# Designing an antibody Fv against a disulfide oxidoreductase

A phenylalanine on a short helix is the landmark of this site on the target, a disulfide oxidoreductase. Nearby lie an isoleucine, a loop histidine and several acidic side chains. Every structure and effect described here is computed, not measured.

Target sequence: MEQKSETGKITKDMIIGEILQKNPETSEVFMELGIHCIGCHGGAFESLEDGLKAHGKTDKDVEEAVKKMNEIVGKKKAD

Starting Fv: VH: QVQLVETGGGLVQPGGSLRLSCEASEITKDFSAWTWVRQAPGKGLEWVSLIFDEPIITLSDSLKGRFTVSRDNSKNTMNLEMNSLRAGDTAVYYCARLSAEYRRGIGVWGQGTTVTVSS VL: AIQLTQSPSSLSASVGDRVTITCQATHDIRKNLNWYQQKPGKAPKLLIYDASKLQTGVPSRFSGSGFGTTFTFTISSLQPEDIATYFCHQIYNNSEIFGPGTKVEIK

A model of the two together, with the target as the first chain:
């Protein structure tokens, strides 16, 4: 399946460094999950899913993180 | 498409220094990183360094203290300063780019520049 | 640190043969594994990223699979132009690791 990025939509397969570079406000979602050192182990080129899983998060947590990140980005665009 | 061109290779005596440069044909705004990878004659690929826009820099542990990597965003270049060179540093040095388009793959490679350290 | 090994180190096969190369990681790296082709005297070329995704323009006879610690790279029908060394690779903690390579030759 070829991955496609919808306009402004964050997905679990996206690279954490790219997410944070384009949407620095999404870093709050990591802090809400208790992850204060997001770049320490996986580095900037880790997928969002892999980075969260490396911190013991579940598939449900990953889905919720993606949702919250997109809500944050959606509010910024509406403004 | 982005093209990478390495310069600065050549013949150097042990203990000498060289500076390699890599210039990209286009300025990219996508999240990316530059990497140096070297290959000794008849050997495999060996990672040298990785550098992002600001200020994340990593170097292979065995090369710290002798090599320094930097970039000049205004010229869209990356540099590798090599000091205290020894025979084991003889290799083709490739400049390459990681970009989020290829997730964790190196999608763009230069043609390489050859460094020969001969006694 | 994570290390990558490859088997076999070299192989010879006939045109049309199926070729399989294995890459092993010392730690679970999920799908964080890429494959490169390097023809003699040339720079490496990315073939497969994220374990199984084919780079644009790469012939469909090339494929990859695996998850965790064991990954395979397959050429479904070896062609003369596939003479090359094949490397696995991954990036972790802003550091890169390459496998030692597998040299593929035609009988």
């Amino acid at each position: 399946m070829e991955q496609k990025s919808e306009t402004g939509k964050i997905t679990k397969d996206m690279i954490i460094g790219e997410i944070l570079q384009k949407n620095p406000e999404t870093s709050e979602v990591f802090m809400e999950l208790g992850i204060h050192c997001i770049g320490c182990h996986g580095g900037a080129f880790e997928s969002l899913e892999d980075g969260l899983k490396a911190h013991g998060k579940t598939d449900k947590d990953v889905e919720e993180a993606v949702k919250k990140m997109n809500e944050i980005v959606g509010k910024k665009k509406a403004d | 498409q982005v093209q990478l061109v390495e310069t600065g290779g050549g013949l150097v005596q042990p203990g000498g220094s060289l500076r390699l440069s890599c210039e990209a044909s286009e300025i990219t705004k996508d999240f990316s990183a530059w990497t140096w990878v070297r290959q000794a004659p008849g050997k495999g690929l060996e990672w040298v360094s990785l550098i992002f826009d600001e200020p994340i820099i990593t170097l292979s542990d065995s090369l710290k203290g002798r090599f320094t990597v930097s970039r000049d965003n205004s010229k869209n270049t990356m540099n590798l300063e090599m000091n205290s060179l020894r025979a084991g540093d003889t290799a083709v040095y490739y400049c390459a780019r990681l970009s989020a388009e290829y997730r964790r793959g190196i999608g763009v490679w230069g043609q390489g520049t050859t460094v020969t350290v001969s006694s | 640190a994570i290390q990558l090994t490859q088997s076999p180190s070299s192989l010879s096969a006939s045109v049309g043969d199926r070729v399989t190369i294995t890459c092993q990681a010392t730690h679970d790296i999920r799908k964080n594994l890429n494959w490169y082709q390097q023809k003699p005297g040339k720079a490496p070329k990315l073939l497969i990223y994220d374990a199984s995704k084919l780079q644009t323009g790469v012939p469909s006879r090339f494929s990859g699979s695996g998850f965790g610690t064991t990954f395979t790279f397959t050429i479904s029908s070896l062609q003369p132009e596939d003479i090359a060394t094949y490397f696995c690779h991954q990036i972790y903690n802003n550091s890169e690791i390459f496998g030692p390579g597998t040299k593929v030759e035609i009988k």

Numbering runs sequentially along each chain. At the start, heavy-chain F31, A33, F52, L98 and R104 and light-chain I91 surround that phenylalanine, target F45. Each variant is built on the current lead, the best design so far, and compared with it.

## 1. Heavy-chain L98D + light-chain I91V

The predicted verdict on L98D + I91V is greatly reduced binding. Both original residues, in the CDR3 loops, rest against target F45, and the variant has no reliable pose. A carboxylate is a poor partner for an aromatic face and valine has less reach than isoleucine, so either could be responsible.

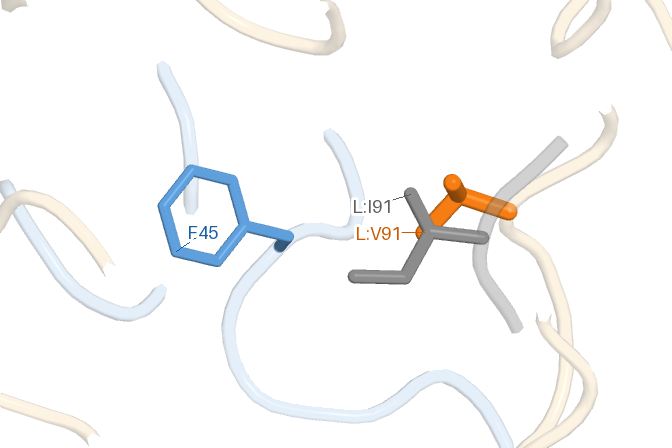
Light-chain I91V by target F45, overlaid on the earlier pose, with the old side chain gray, the new one orange and target residues blue. Here and below, any dashes link polar atoms that lie close in one sampled model; some don't hold up in repeat predictions, and the text doesn't count them.

## 2. Heavy-chain R103L + R104V

Modelled against the target, R103L + R104V shows a large loss in affinity. In CDR-H3, R103 lies against target D13, while R104 covers target I15 and F45 and forms a salt bridge with target D50. The variant cannot be placed with confidence. Removing two positive charges beside an acidic surface is a plausible cause.

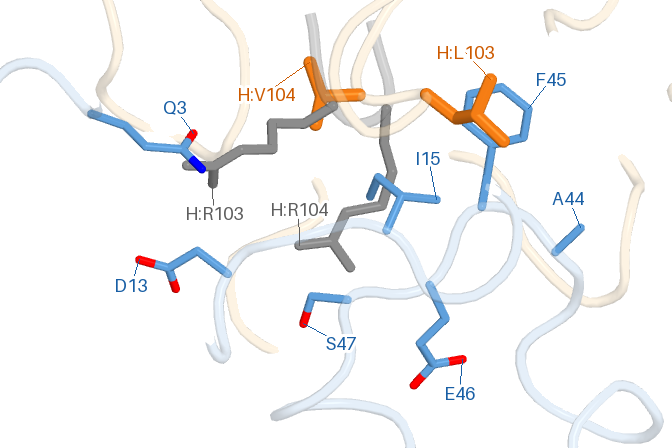
Heavy-chain R103L + R104V on the earlier pose, near target D13, I15 and F45.

## 3. Heavy-chain S99T + light-chain Y92I

S99T + Y92I is expected to leave the Fv binding about as tightly as before. Heavy-chain position 99 only grazes target F45, and light-chain position 92 only grazes target E46, with either side chain. Such marginal contacts probably leave little to gain or lose. The starting design remains the lead.

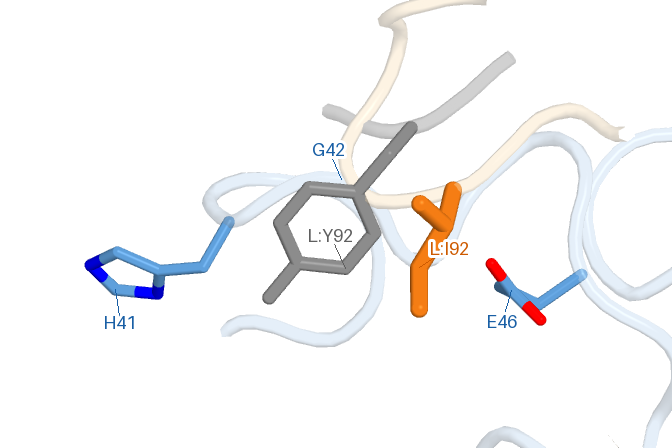
Light-chain Y92I near target H41, G42 and E46.

## 4. Heavy-chain R104N + light-chain N93G

For R104N + N93G, the computed result is a gain in binding over the current lead. The shorter heavy-chain N104 still meets target F45 but gives up target I15 and the salt bridge to target D50. In CDR-L3, the backbone hydrogen bond from position 93 moves from target G42 to E46.

The pose shifts. Light-chain K31 trades its salt bridge with target D13 for one with target D50, light-chain R30 settles against target K53, and heavy-chain T58 reaches target H41, while light-chain I91 leaves F45. A smaller side chain and a flexible glycine may together permit a better fit. Both mutations carry forward.

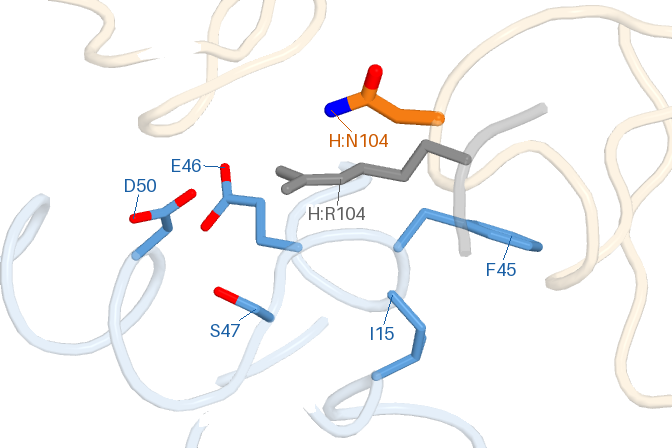
Heavy-chain R104N among target I15, F45 and D50.

## 5. Heavy-chain D53N + light-chain K31I

The modelled interaction of D53N + K31I loses strength against the current lead. Heavy-chain position 53 has no stable target contact in either form. In CDR-L1, isoleucine cannot replace the salt bridge from K31 to target D50, which is the likelier cause. Light-chain Y92 also loses its contacts with target E46 and D50, and heavy-chain F31 leaves target A44.

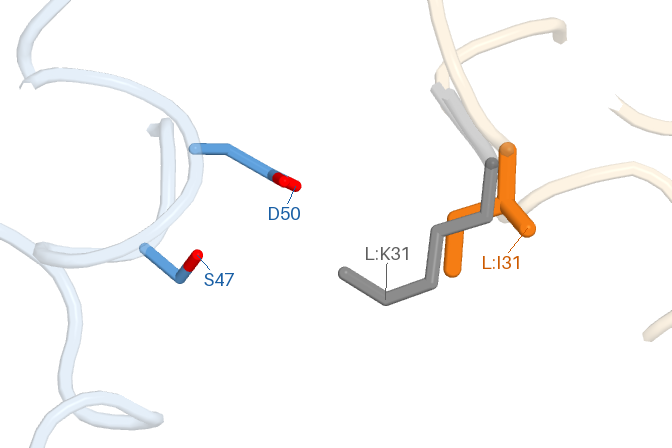
Light-chain K31I near target S47 and D50.

## 6. Heavy-chain R103G + light-chain N32H

R103G + N32H is predicted to make a far looser binder. In the lead, heavy-chain R103 hydrogen-bonds to the backbone of target D13 and lies on I15, while light-chain N32 hydrogen-bonds to target D50. No dependable pose emerges for the variant. Glycine has no side chain to do the arginine's work, and histidine may not match the asparagine's geometry.

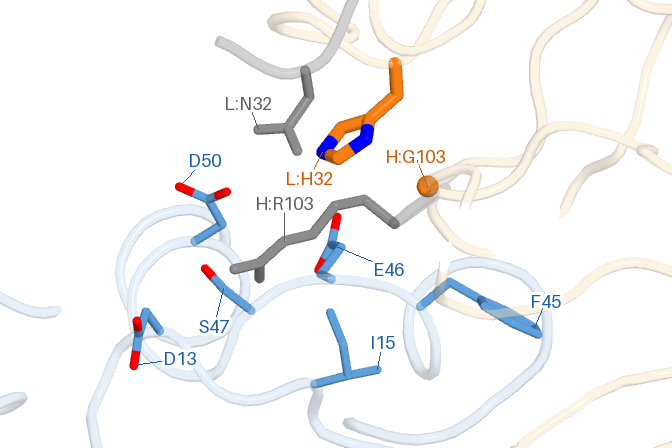
Heavy-chain R103G + light-chain N32H with target D13, I15 and D50.

## 7. Heavy-chain D53R + S99A

The computed verdict on D53R + S99A is sharply reduced binding. D53, in CDR-H2, makes no lasting target contact and S99 only brushes target F45, yet the variant lacks a credible pose. The contacts do not explain this result.

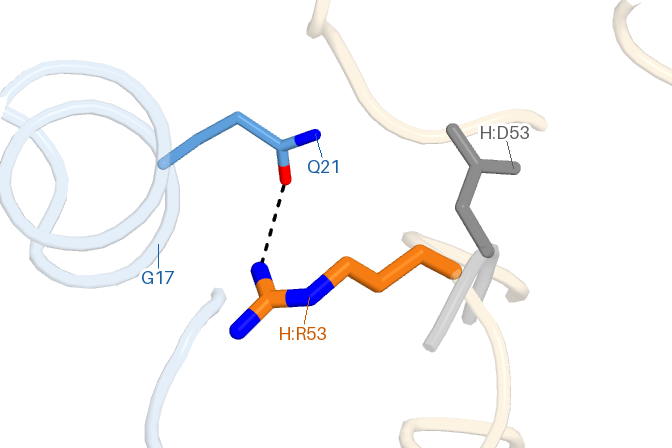
Heavy-chain D53R near target G17 and Q21.

## 8. Heavy-chain S99I + G107S

S99I + G107S shows a predicted gain in affinity. Like the serine, I99 just skims target F45, and position 107 has no steady contact before or after. The contacts offer no explanation, although a branched side chain and one less glycine could stiffen CDR-H3. This variant becomes the lead.

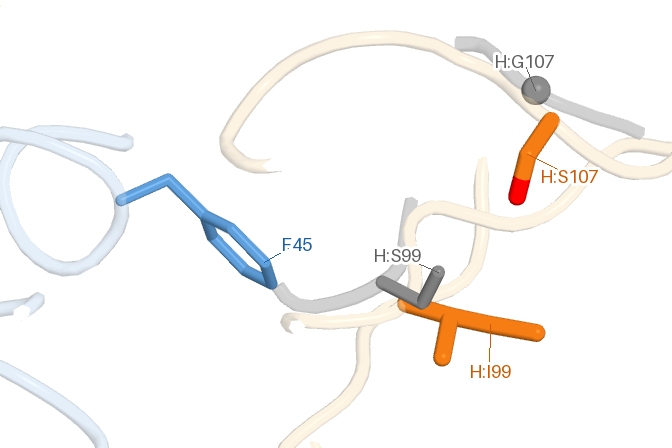
Heavy-chain S99I + G107S with target F45.

## 9. Heavy-chain L98K + light-chain N94D

L98K + N94D is expected to leave the Fv binding more tightly. Heavy-chain K98 keeps the leucine's contact with target F45, and light-chain D94 keeps the asparagine's with target H41. Unlike the aspartate tried earlier at position 98, lysine offers a long hydrocarbon stem for the ring, and its charge may suit the acidic surroundings. Aspartate at 94 could complement the histidine.

Heavy-chain F52 now contacts target H41, T58 hydrogen-bonds to it, and N104 bonds to the target G42 backbone. These gains seem to outweigh the lost links from heavy-chain R103 to the target D13 backbone and from light-chain R30 to target E49 and D50. Both mutations join the lead.

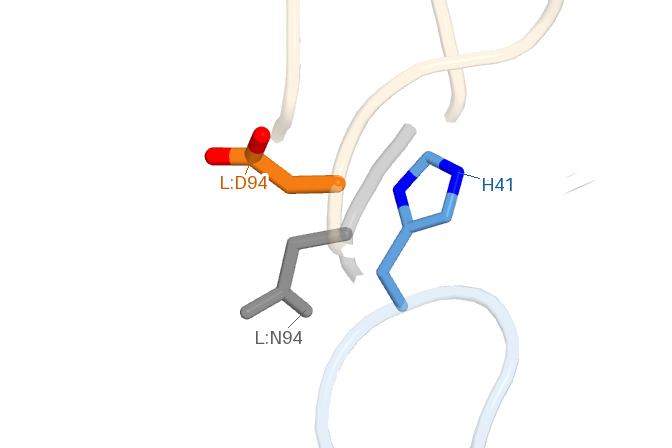
Light-chain N94D beside target H41, with the old binder laid onto the new pose.

## 10. Light-chain D50H + E96Y

For D50H + E96Y, predicted binding falls below the current lead. In CDR-L2, histidine removes a like-charge pairing with target D50 but hardly touches it. In CDR-L3, E96 hydrogen-bonds to target H41, whereas Y96 lies against H41 and G42 and bonds to their backbone.

Heavy-chain W47, L50 and F52 all lose contact with target H41, which suggests that the bulky tyrosine pushes the histidine out of its pocket. New contacts, including a salt bridge from light-chain R30 to target E49, apparently fail to compensate.

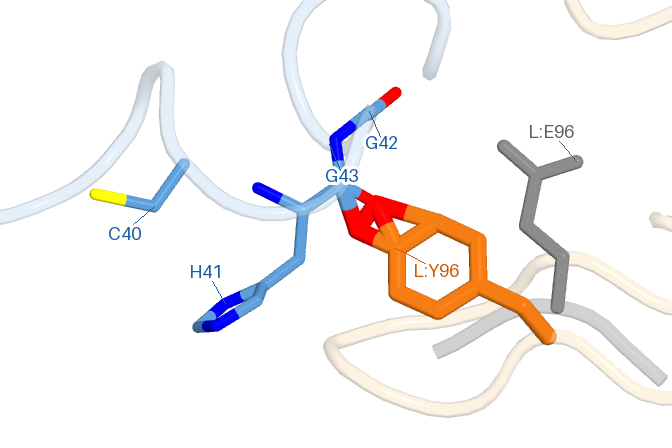
Light-chain E96Y by target H41 and G42, with the old binder laid onto the new pose.

## 11. Heavy-chain A100L + light-chain D94Y

The computed interaction of A100L + D94Y is weaker than the current lead's. Heavy-chain L100 adds target I15 and F45 to the alanine's contact with E18. Light-chain Y94 stays on target H41 and adds a hydrogen bond to target H55. However, the pose shifts, and heavy-chain W47, L50 and F52 again lose H41. The extra reach probably costs more in fit than it returns.

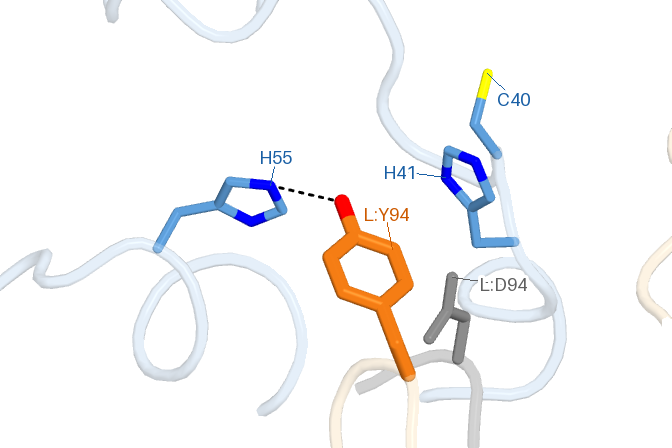
Light-chain D94Y by target H41 and H55, with the old binder laid onto the new pose.

## 12. Heavy-chain S32L + F52I

S32L + F52I is predicted to make a tighter binder. Position 32, in CDR-H1, stays at the fringe of target F45. In CDR-H2, F52 touches target H41, A44 and F45, while I52 retains only F45. Heavy-chain N104 packs less against target G42, and light-chain N32 loses a hydrogen bond to target E46. These losses do not explain the gain, though the smaller isoleucine might relieve crowding. Both mutations carry forward.

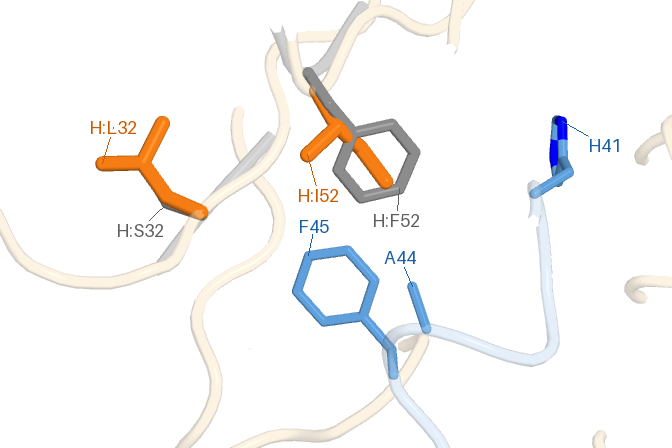
Heavy-chain S32L + F52I near target H41, A44 and F45.

## 13. Heavy-chain F31L + light-chain I91P

The predicted verdict on F31L + I91P is much weaker binding. Heavy-chain F31 spans target I15, G17, E18, Q21, A44 and F45, whereas light-chain I91 only brushes target H41 and G42. The variant has no convincing pose. Leucine may underfill the space left by the ring, and proline could distort CDR-L3.

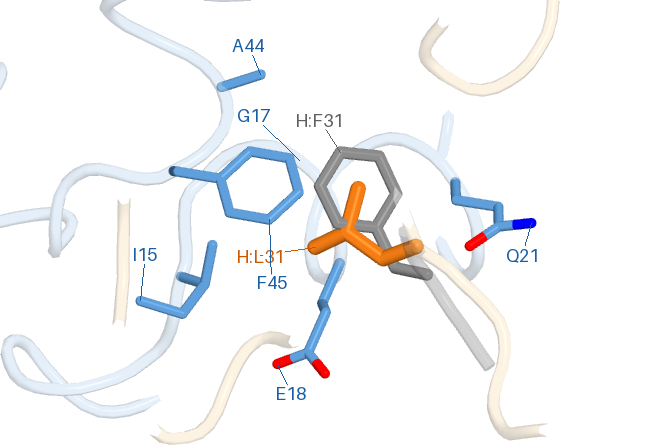
Heavy-chain F31L among target I15, G17, E18, Q21, A44 and F45.

## 14. Heavy-chain F31I + R103Q

Modelled against the target, F31I + R103Q shows a large loss in affinity. I31 keeps target G17 and F45 and makes a backbone hydrogen bond to Q21, but no longer packs against I15, E18, Q21 or A44. Q103 still touches target I15 but drops the bond to the D13 backbone. Light-chain R30 and K31 also lose packing on the target helix bearing D50. A flat ring at 31 and a long cation at 103 may both matter.

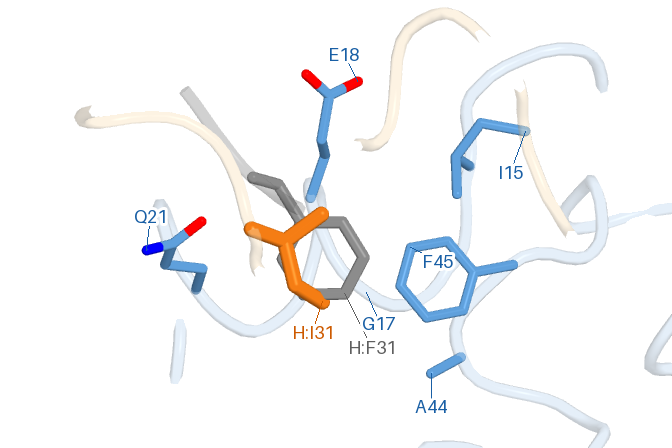
Heavy-chain F31I with target I15, G17, E18, Q21, A44 and F45.

## 15. Heavy-chain K98L + N104K

K98L + N104K is expected to leave the Fv binding far less tightly. In the lead, K98 rests on target F45 and N104 hydrogen-bonds to the target G42 backbone. The variant's placement is uncertain. Earlier leads tolerate L98, which points tentatively to K104 being too long for the present arrangement, but neither mutation is tested alone.

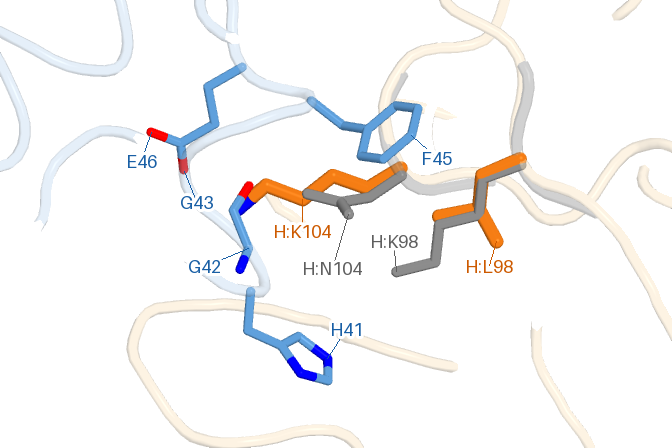
Heavy-chain K98L + N104K on the earlier pose, near target G42, F45 and E46.

## 16. Heavy-chain L50Y + light-chain R30L

For L50Y + R30L, the computed result is a large loss in binding. Heavy-chain L50 lines the pocket for target H41, and light-chain R30 forms a salt bridge with target D50 while lying along K53 and A54. No trustworthy pose results. Tyrosine may crowd the histidine, and leucine cannot supply the charge.

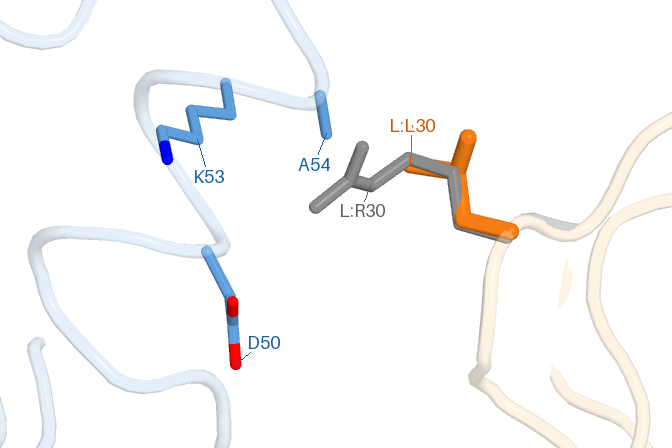
Light-chain R30L on the earlier pose, beside target D50, K53 and A54.

## 17. Heavy-chain A100M + light-chain G93T

The modelled interaction of A100M + G93T loses strength against the current lead. Heavy-chain M100 adds target I15 to the alanine's contact with E18, and light-chain position 93 stays at the edge of target H41 and G42. Meanwhile heavy-chain F31 loses target Q21, and light-chain K31 loses packing on target D50. Added bulk at either position may nudge these neighbors out of place.

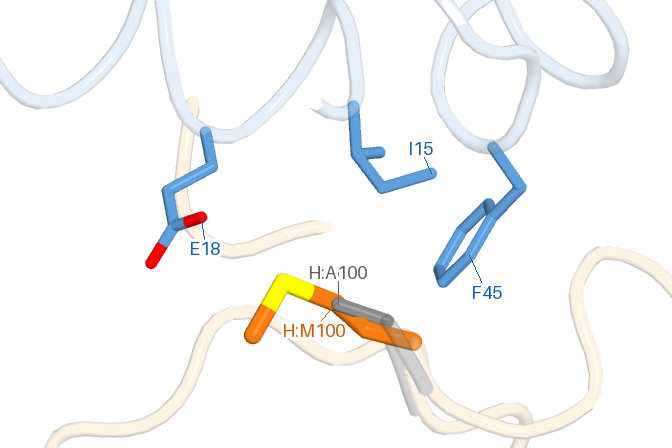
Heavy-chain A100M near target I15, E18 and F45.

## What this target wants

The best design is variant 12, which carries heavy-chain S32L + F52I + L98K + S99I + R104N + G107S and light-chain N93G + N94D. It is predicted to bind far better than the starting Fv, with moderate confidence in the interface.

Final Fv: VH: QVQLVETGGGLVQPGGSLRLSCEASEITKDFLAWTWVRQAPGKGLEWVSLIIDEPIITLSDSLKGRFTVSRDNSKNTMNLEMNSLRAGDTAVYYCARKIAEYRNGISVWGQGTTVTVSS VL: AIQLTQSPSSLSASVGDRVTITCQATHDIRKNLNWYQQKPGKAPKLLIYDASKLQTGVPSRFSGSGFGTTFTFTISSLQPEDIATYFCHQIYGDSEIFGPGTKVEIK

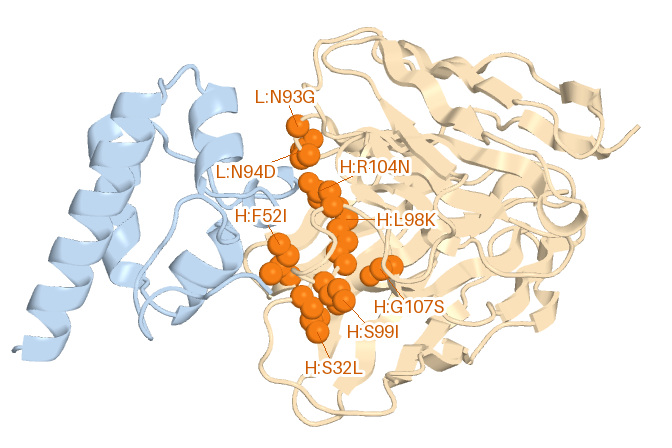
The final complex, with the target pale blue, the binder pale orange and the side chains that differ from the start as orange spheres.

Because the mutations come in pairs, single-position preferences are inferences. The predictions favor hydrocarbon around target F45, supplied by heavy-chain F31, A33, I52 and the stem of K98, with the aromatic F31 also bridging to target I15 and the helix bearing E18 and Q21. They favor a snug pocket for target H41, with nonpolar walls from heavy-chain W47 and L50 and polar partners in heavy-chain T58 and light-chain D94 and E96.

Long cations suit the acidic flanks: light-chain R30 and K31 at target D50, and heavy-chain R103 at the target D13 backbone. A short hydrogen-bonding side chain at heavy-chain 104 suits the target G42 backbone.

The predictions argue against removing those cations, shrinking heavy-chain F31, putting an acid against target F45, introducing tyrosines around target H41 or enlarging heavy-chain A100. At this site, a larger side chain that reaches more of the target often comes with lost contacts elsewhere.